Q: The target is an ArsR family transcriptional regulator from Hyphomicrobiales.

Target sequence: MDMTCGPQMTQAERAESLLKAMAHAQRLAVLCCLTDGEHSSTAIARRSGMRLPAVSHHLGILRNAGIVASRRSGRRIIHTIESPQAARVLDALRAA

Starting binder: MSKKSLSKSQRAIISERNSFFSEMIREFRDDGDGDGNGDGDVAIARELQERVRSVTSLEELARLIEEEKDVRRAEILSMLYDQFEEALQ

Computed backbone of the complex, before any changes:
């Protein structure tokens, strides 16, 4: 099975997965907090008003979808938007 | 008055530790997304809850964070650290 027999089908499936992962108010709030750079889970919770467990939960979903990356910085773990496509969607929504 | 077995700071840390893990496990377990992440995250949270059971200071927790090689586990411990800091203010 070669999805490139319809490269549009493979791209459409990736787009669907991306959009489904982004299509949640709390996940969009998390991503908006990350548009100006990297932040810890606690910083995201403070900026968004979300409870810390919910932030952690949604970061997990975003990591599994390849949208967010997490890395160690000293004793803190910081998160960034890794997906260029997700960043572009967010830019379009903020420009509106 | 810290003559009891636990100081005021230690009691705050224990209370925050217990509340933190209870709340986190509830959130991870009750997720309806069905991605299969919930069971793995609950297991990690329970493992960490046990590992920090005797922690009563920020210094102890900072060492655990530095020693922890797994990013997800380190994230949860770092979140706990921030909650401890806030509770001690």
């Amino acid at each position: 099975m070669d999805m490139t027999c319809g490269p549009q089908m493979t791209q459409a499936e990736r787009a669907e997965s991306l959009l489904k992962a982004m299509a949640h108010a709390q996940r969009l709030a998390v991503l908006c907090c990350l548009t100006d750079g990297e932040h810890s889970s606690t910083a995201i919770a403070r900026r968004s008003g979300m409870r810390l467990p919910a932030v952690s939960h949604h970061l997990g979903i975003l990591r599994n979808a390849g949208i967010v990356a997490s890395r160690r910085s000293g004793r803190r773990i910081i998160h960034t938007i890794e997906s260029p496509q997700a960043a572009r969607v967010l830019d379009a929504l903020r420009a509106a | 008055m810290s003559k009891k077995s636990l100081s005021k700071s230690q009691r705050a840390i224990i209370s925050e530790r217990n509340s933190f893990f209870s709340e986190m496990i509830r959130e991870f377990r009750d997720d309806g997304d069905g991605d299969g992440n919930g069971d793995g995250d609950v297991a990690i949270a329970r493992e960490l809850q046990e590992r920090v059971r005797s922690v009563t200071s920020l210094e102890e927790l900072a060492r655990l964070i530095e020693e922890e090689k797994d990013v997800r586990r380190a994230e949860i411990l770092s979140m706990l650290y921030d909650q401890f800091e806030e509770a001690l203010q």

All structures here, and all verdicts on whether binding rises, falls or holds, are computed rather than measured.

How does the binder fare with N37->D/V71->E/R72->E/S78->D?

A: That is a predicted loss. D78 forms salt bridges with the target's R75 and R76, but the binder's E85 loses its own to R75, and replacing R72 removes a hydrogen bond to target S56. The acids may compete for one arginine, though no substitution is tested alone.

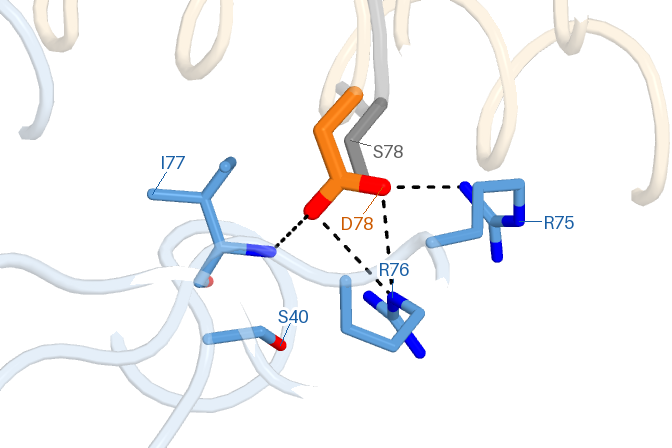
S78->D near target R75, R76 and I77, with the old side chain gray, the new one orange and target residues blue. These views use one predicted model apiece and draw its polar contacts as dashes; a bond that most other predictions lack is treated as absent in the text.

Q: What about M24->L/G38->A/D41->N/V71->I?

A: This mutant is computed to be favorable and replaces the start as the reference, the best design so far. In helix 4, the larger I71 rests against the target's S70, R71 and I77, a strand surface that valine only grazed. L24 also settles onto target P53, while A38 and N41 make little or no contact. Closer nonpolar packing plausibly helps.

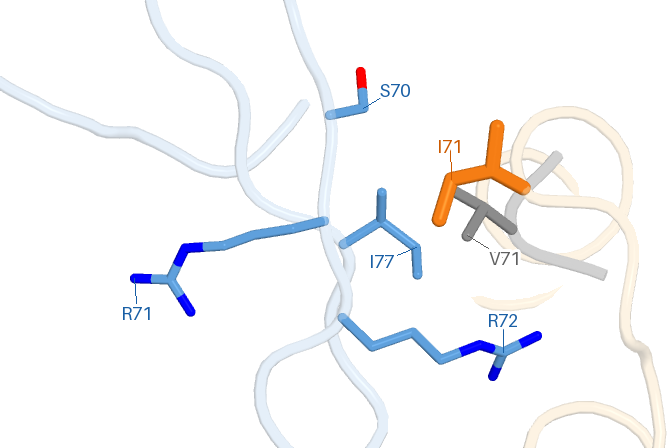
V71->I beside target S70, R71, R72 and I77.

Q: And L24->M/Q49->E?

A: Predicted binding is essentially unchanged, so the reference stays. Methionine covers the target's P53 as leucine does, and binder position 49 has no lasting contact before or after.

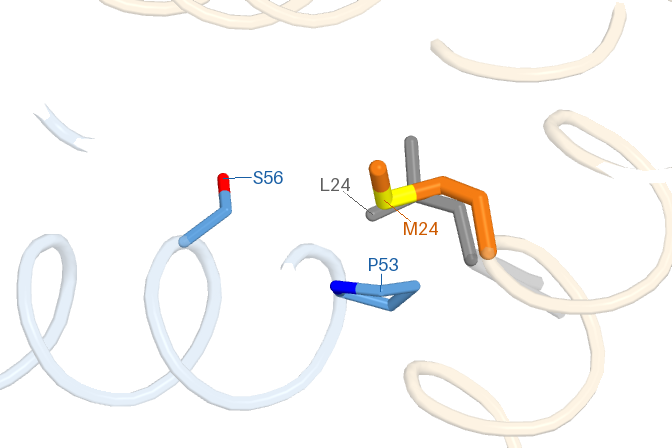
L24->M beside target P53 and S56.

Q: What does L24->F/I71->E do?

A: It is expected to reduce affinity. F24 spreads across the target's L52, P53 and S56, but E71 keeps only target S70, giving up R71 and I77. A charged group is probably a poor replacement for isoleucine on that surface, although the phenylalanine could also contribute.

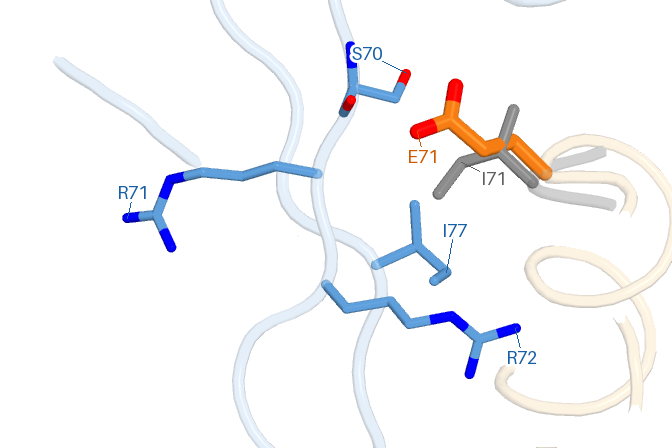
I71->E with target S70, R71, R72 and I77.

Q: How does D35->R/D82->L compare?

A: The pair is computed to be unfavorable. In the binder's loop, R35 trades a hydrogen bond to target N64 for packing on K20, A21 and I61, and brings positive charge near the target's R27. L82 still touches target T42 but cannot hydrogen-bond to it. Either repulsion or lost bonds could be responsible.

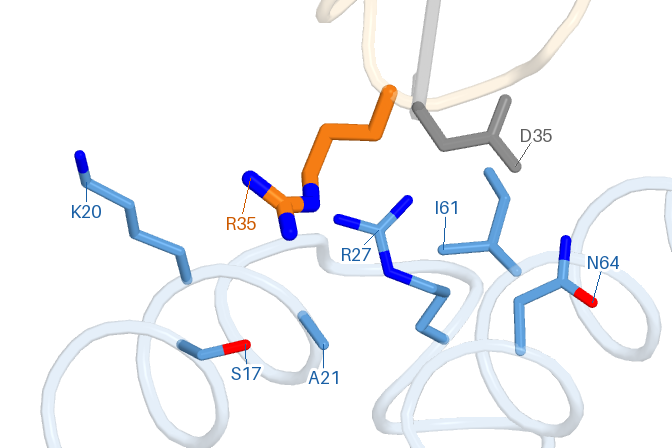
D35->R among target K20, A21, R27, I61 and N64.

Q: What happens with D31->M/E75->D?

A: A predicted gain makes this the new reference. D31 hydrogen-bonded to the target's H57, whereas M31 lies across P53, A54 and H57, a patch suited to a flexible nonpolar chain. The shorter D75 gives up bonds to target S56 and R63, keeps S41 and adds a hydrogen bond to H79. Their separate contributions are unknown.

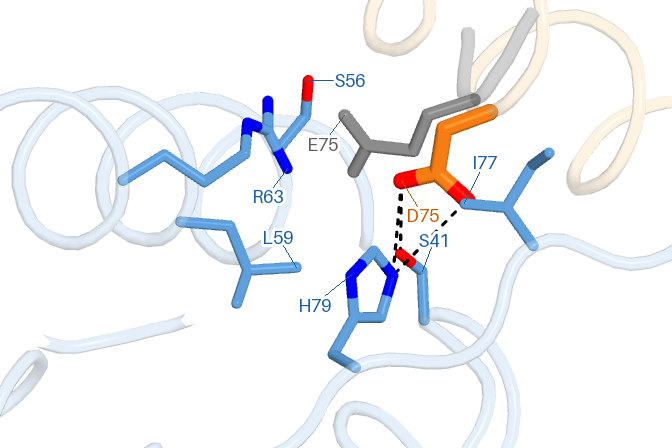
E75->D among target S41, S56, R63, I77 and H79.

Q: What is the outcome of L24->E/F28->Q/R72->K/E86->K?

A: A large predicted loss, with no reliable docked arrangement. In the reference, L24 and F28 cover the target's P53, and E86 pairs with target R46. Making that cover polar and reversing the charge could both hurt, but there are no new contacts to check this against.

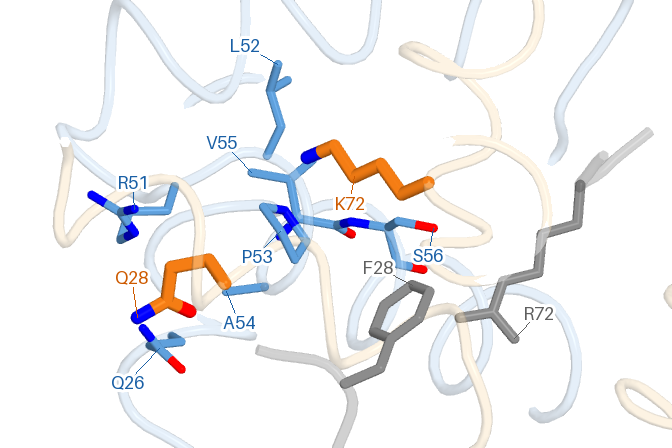
F28->Q/R72->K, with the mutant laid onto the reference pose near target L52, P53 and S56.

Q: And L24->E/R72->Y/D82->E/E86->Q?

A: Affinity is expected to fall. E24 still touches the target's P53, and Y72 only brushes target S56 and R63. E82 keeps the target's T42 and R76 but loses the salt bridge to R75, while neutral Q86 loses the one to R46. Weaker charge pairing is a possible cause.

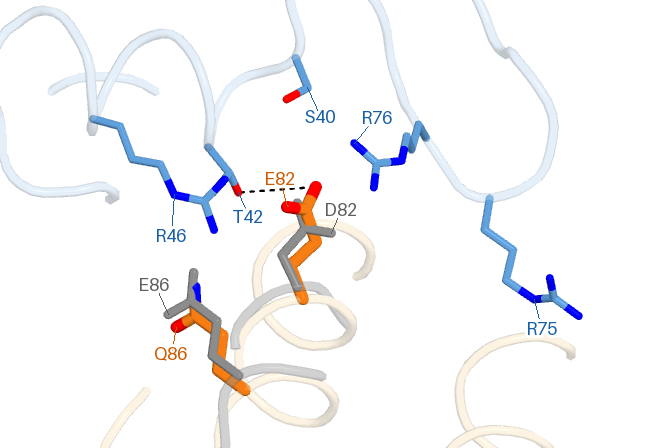
D82->E/E86->Q near target T42, R46, R75 and R76.

Q: Where does E27->I/Q83->V land?

A: About level with the reference in predicted binding, so it is not kept. I27 exchanges a salt bridge with target R51 for wider packing over P53, A54 and H57, but the binder's M31 loses P53 and A54. V83 draws back from target L52. The new packing may merely replace the old.

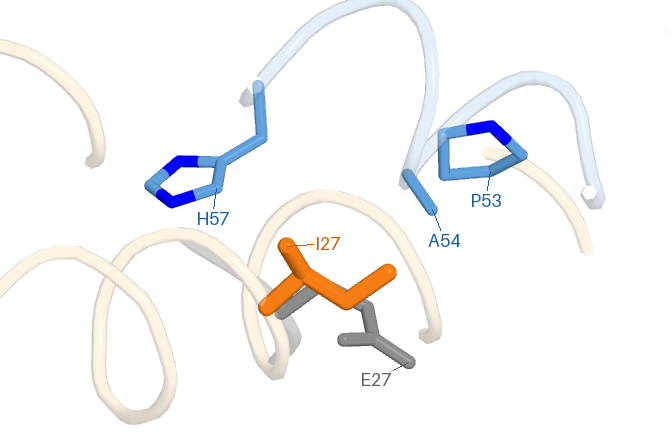
E27->I by target P53, A54 and H57, with the old binder laid onto the new pose.

Q: What about L24->M/L61->A?

A: This is expected to enhance affinity and becomes the reference. The contacts do not explain why: M24 sits on target P53 just as leucine did, and position 61, in helix 3, has no persistent target contact either way. L24->M was part of a neutral mutant earlier, so an indirect effect of A61 is possible but unproven.

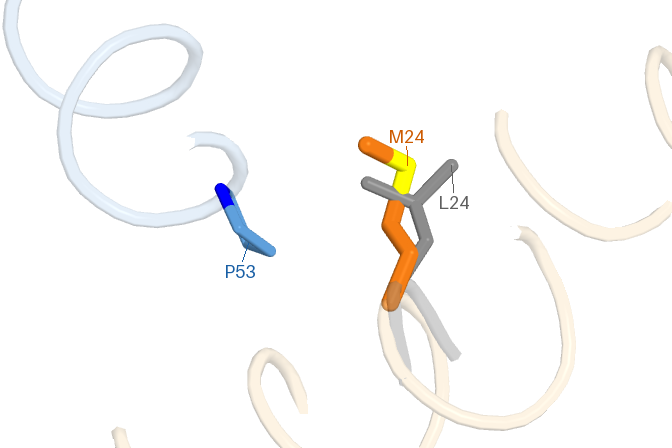
L24->M against target P53.

Q: How does F28->M/D75->V fare?

A: It is computed to be strongly unfavorable. M28 loses the phenylalanine's contact with target P53. V75 packs against the target's I77 and H79 but cannot make aspartate's hydrogen bonds to S41 and H79. The binder's R72 also lets go of target S56. Both the helix 1 and helix 4 contacts seem weakened.

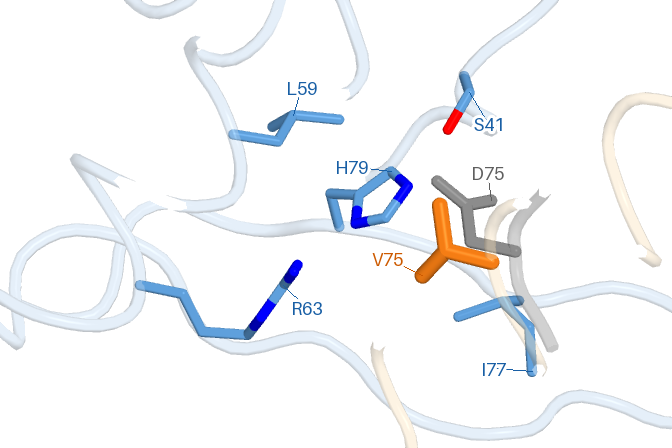
D75->V among target S41, R63, I77 and H79.

Q: And F28->V/D35->E/E66->S/R72->K?

A: The result is a predicted loss. The small V28 no longer reaches target P53, and E35 loses aspartate's packing on target H24 and salt bridge to R27. K72 drops the hydrogen bond to target S56, and S66 gives up only a faint contact. Keeping the charge at 35 and 72 does not preserve their modelled interactions.

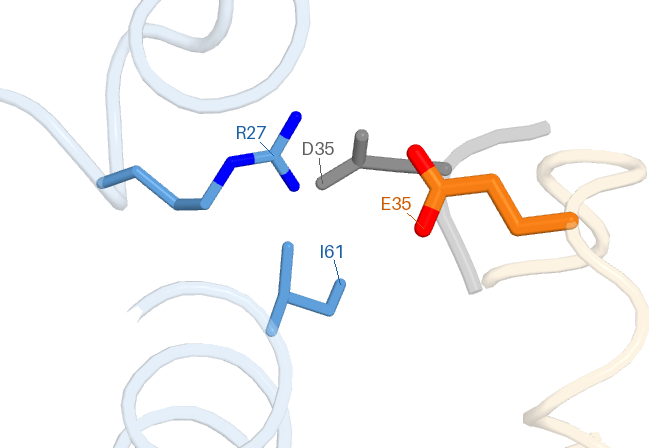
D35->E near target R27 and I61, with the old binder laid onto the new pose.

Q: What comes of Q83->R/E85->A?

A: There is no appreciable predicted change, and the reference stands. R83 only skims the target's L52, and A85 forfeits the salt bridge to target R75. These contacts near the end of helix 4 appear dispensable.

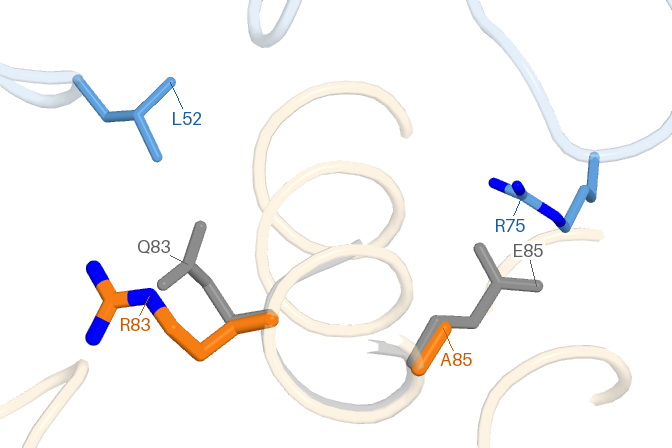
Q83->R/E85->A with target L52 and R75.

Q: What about F28->K/E68->T/S78->V/M79->K?

A: Affinity is expected to drop sharply, and no dependable pose emerges. Lysines replace F28, which lay on target P53, and M79, which nestled against target S41, L52 and S56. Charge is likely costly at such sites on an arginine-rich face. E68 and S78 made hydrogen bonds involving backbone atoms, with target R72 and R75, and their fate is unknown.

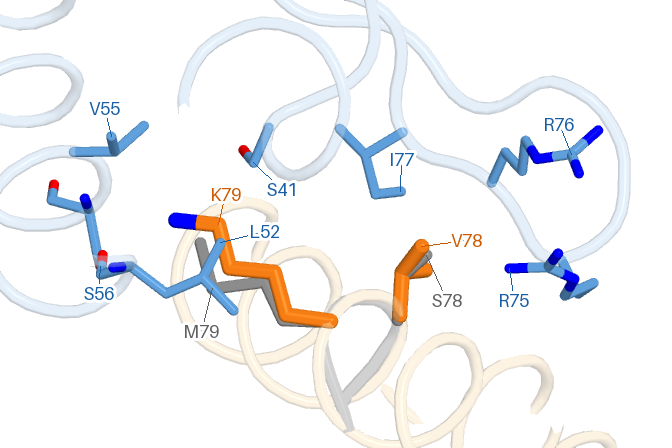
M79->K/S78->V, with the mutant laid onto the reference pose near target S41, L52, S56 and R75.

Q: How does N41->D/R72->E compare?

A: It is computed to be neutral and is not carried forward. D41 keeps asparagine's hydrogen bond to target H57. E72 loses the bond to target S56 but removes a positive charge beside target R63, and the binder's D82 gains a salt bridge to target R76. These effects may cancel.

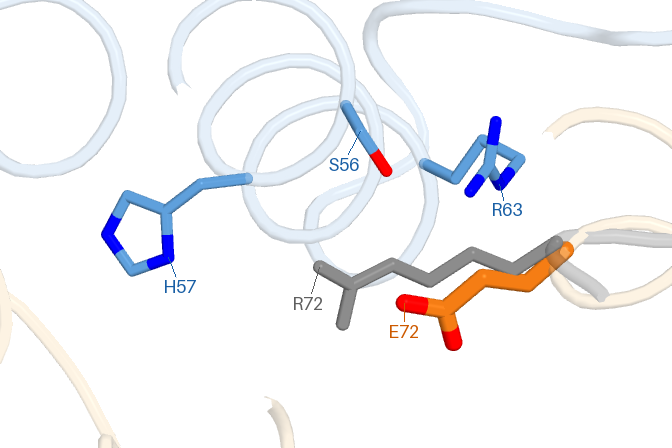
R72->E near target S56, H57 and R63.

Q: And E68->G/E85->R?

A: That mutant is computed to be unfavorable. G68 retains the backbone hydrogen bond to target R72, but R85 swaps a salt bridge for like charge near the target's R75 and R76. Since alanine was tolerated at 85, repulsion is a likelier cause than the missing bridge, though glycine may also loosen the loop.

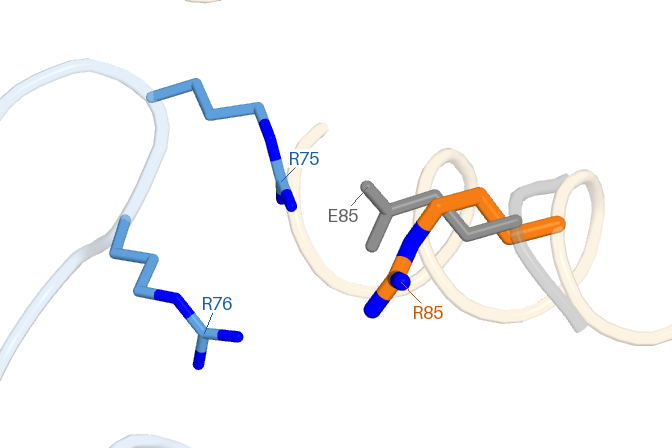
E85->R facing target R75 and R76.

Q: Which design is best overall?

A: The reference reached with L24->M/L61->A, a large predicted gain over the start, with a confidently modelled interface. It carries D31->M/G38->A/D41->N/L61->A/V71->I/E75->D, and position 24 is back to methionine.

Final binder: MSKKSLSKSQRAIISERNSFFSEMIREFRDMGDGDGNADGNVAIARELQERVRSVTSLEEAARLIEEEKDIRRADILSMLYDQFEEALQ

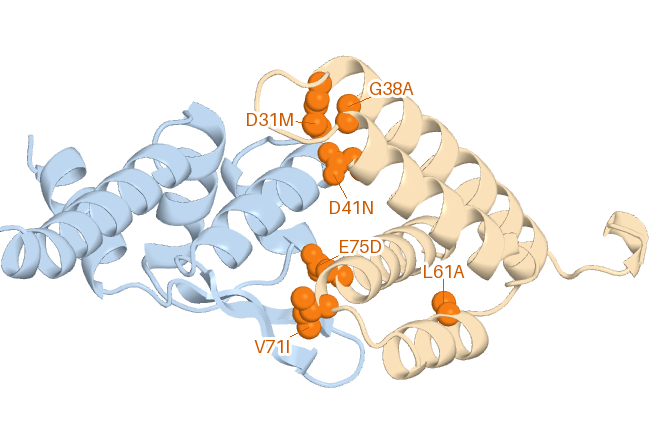
The final complex, with the target pale blue, the binder pale orange and side chains that differ from the start as orange spheres.

Q: What does this target want from a binder?

A: The predictions favor nonpolar cover over the target's P53, A54 and H57, supplied by binder M31, F28 and methionine or leucine at 24. Every mutant replacing F28 fares worse, though each carries other substitutions. In helix 4, they favor I71 against the target's strands and M79 against its L52.

Short acids suit the polar sites: binder D75 for target S41 and H79, D82 for T42 and R75, and D35 for R27. Binder positions 27, 72 and 83 look more tolerant, and 85 can do without its charge.

The predictions argue against charge at binder positions 28, 71 and 79, nonpolar replacements at 75 and 82, and arginine at 35 or 85, where it faces the target's own arginines.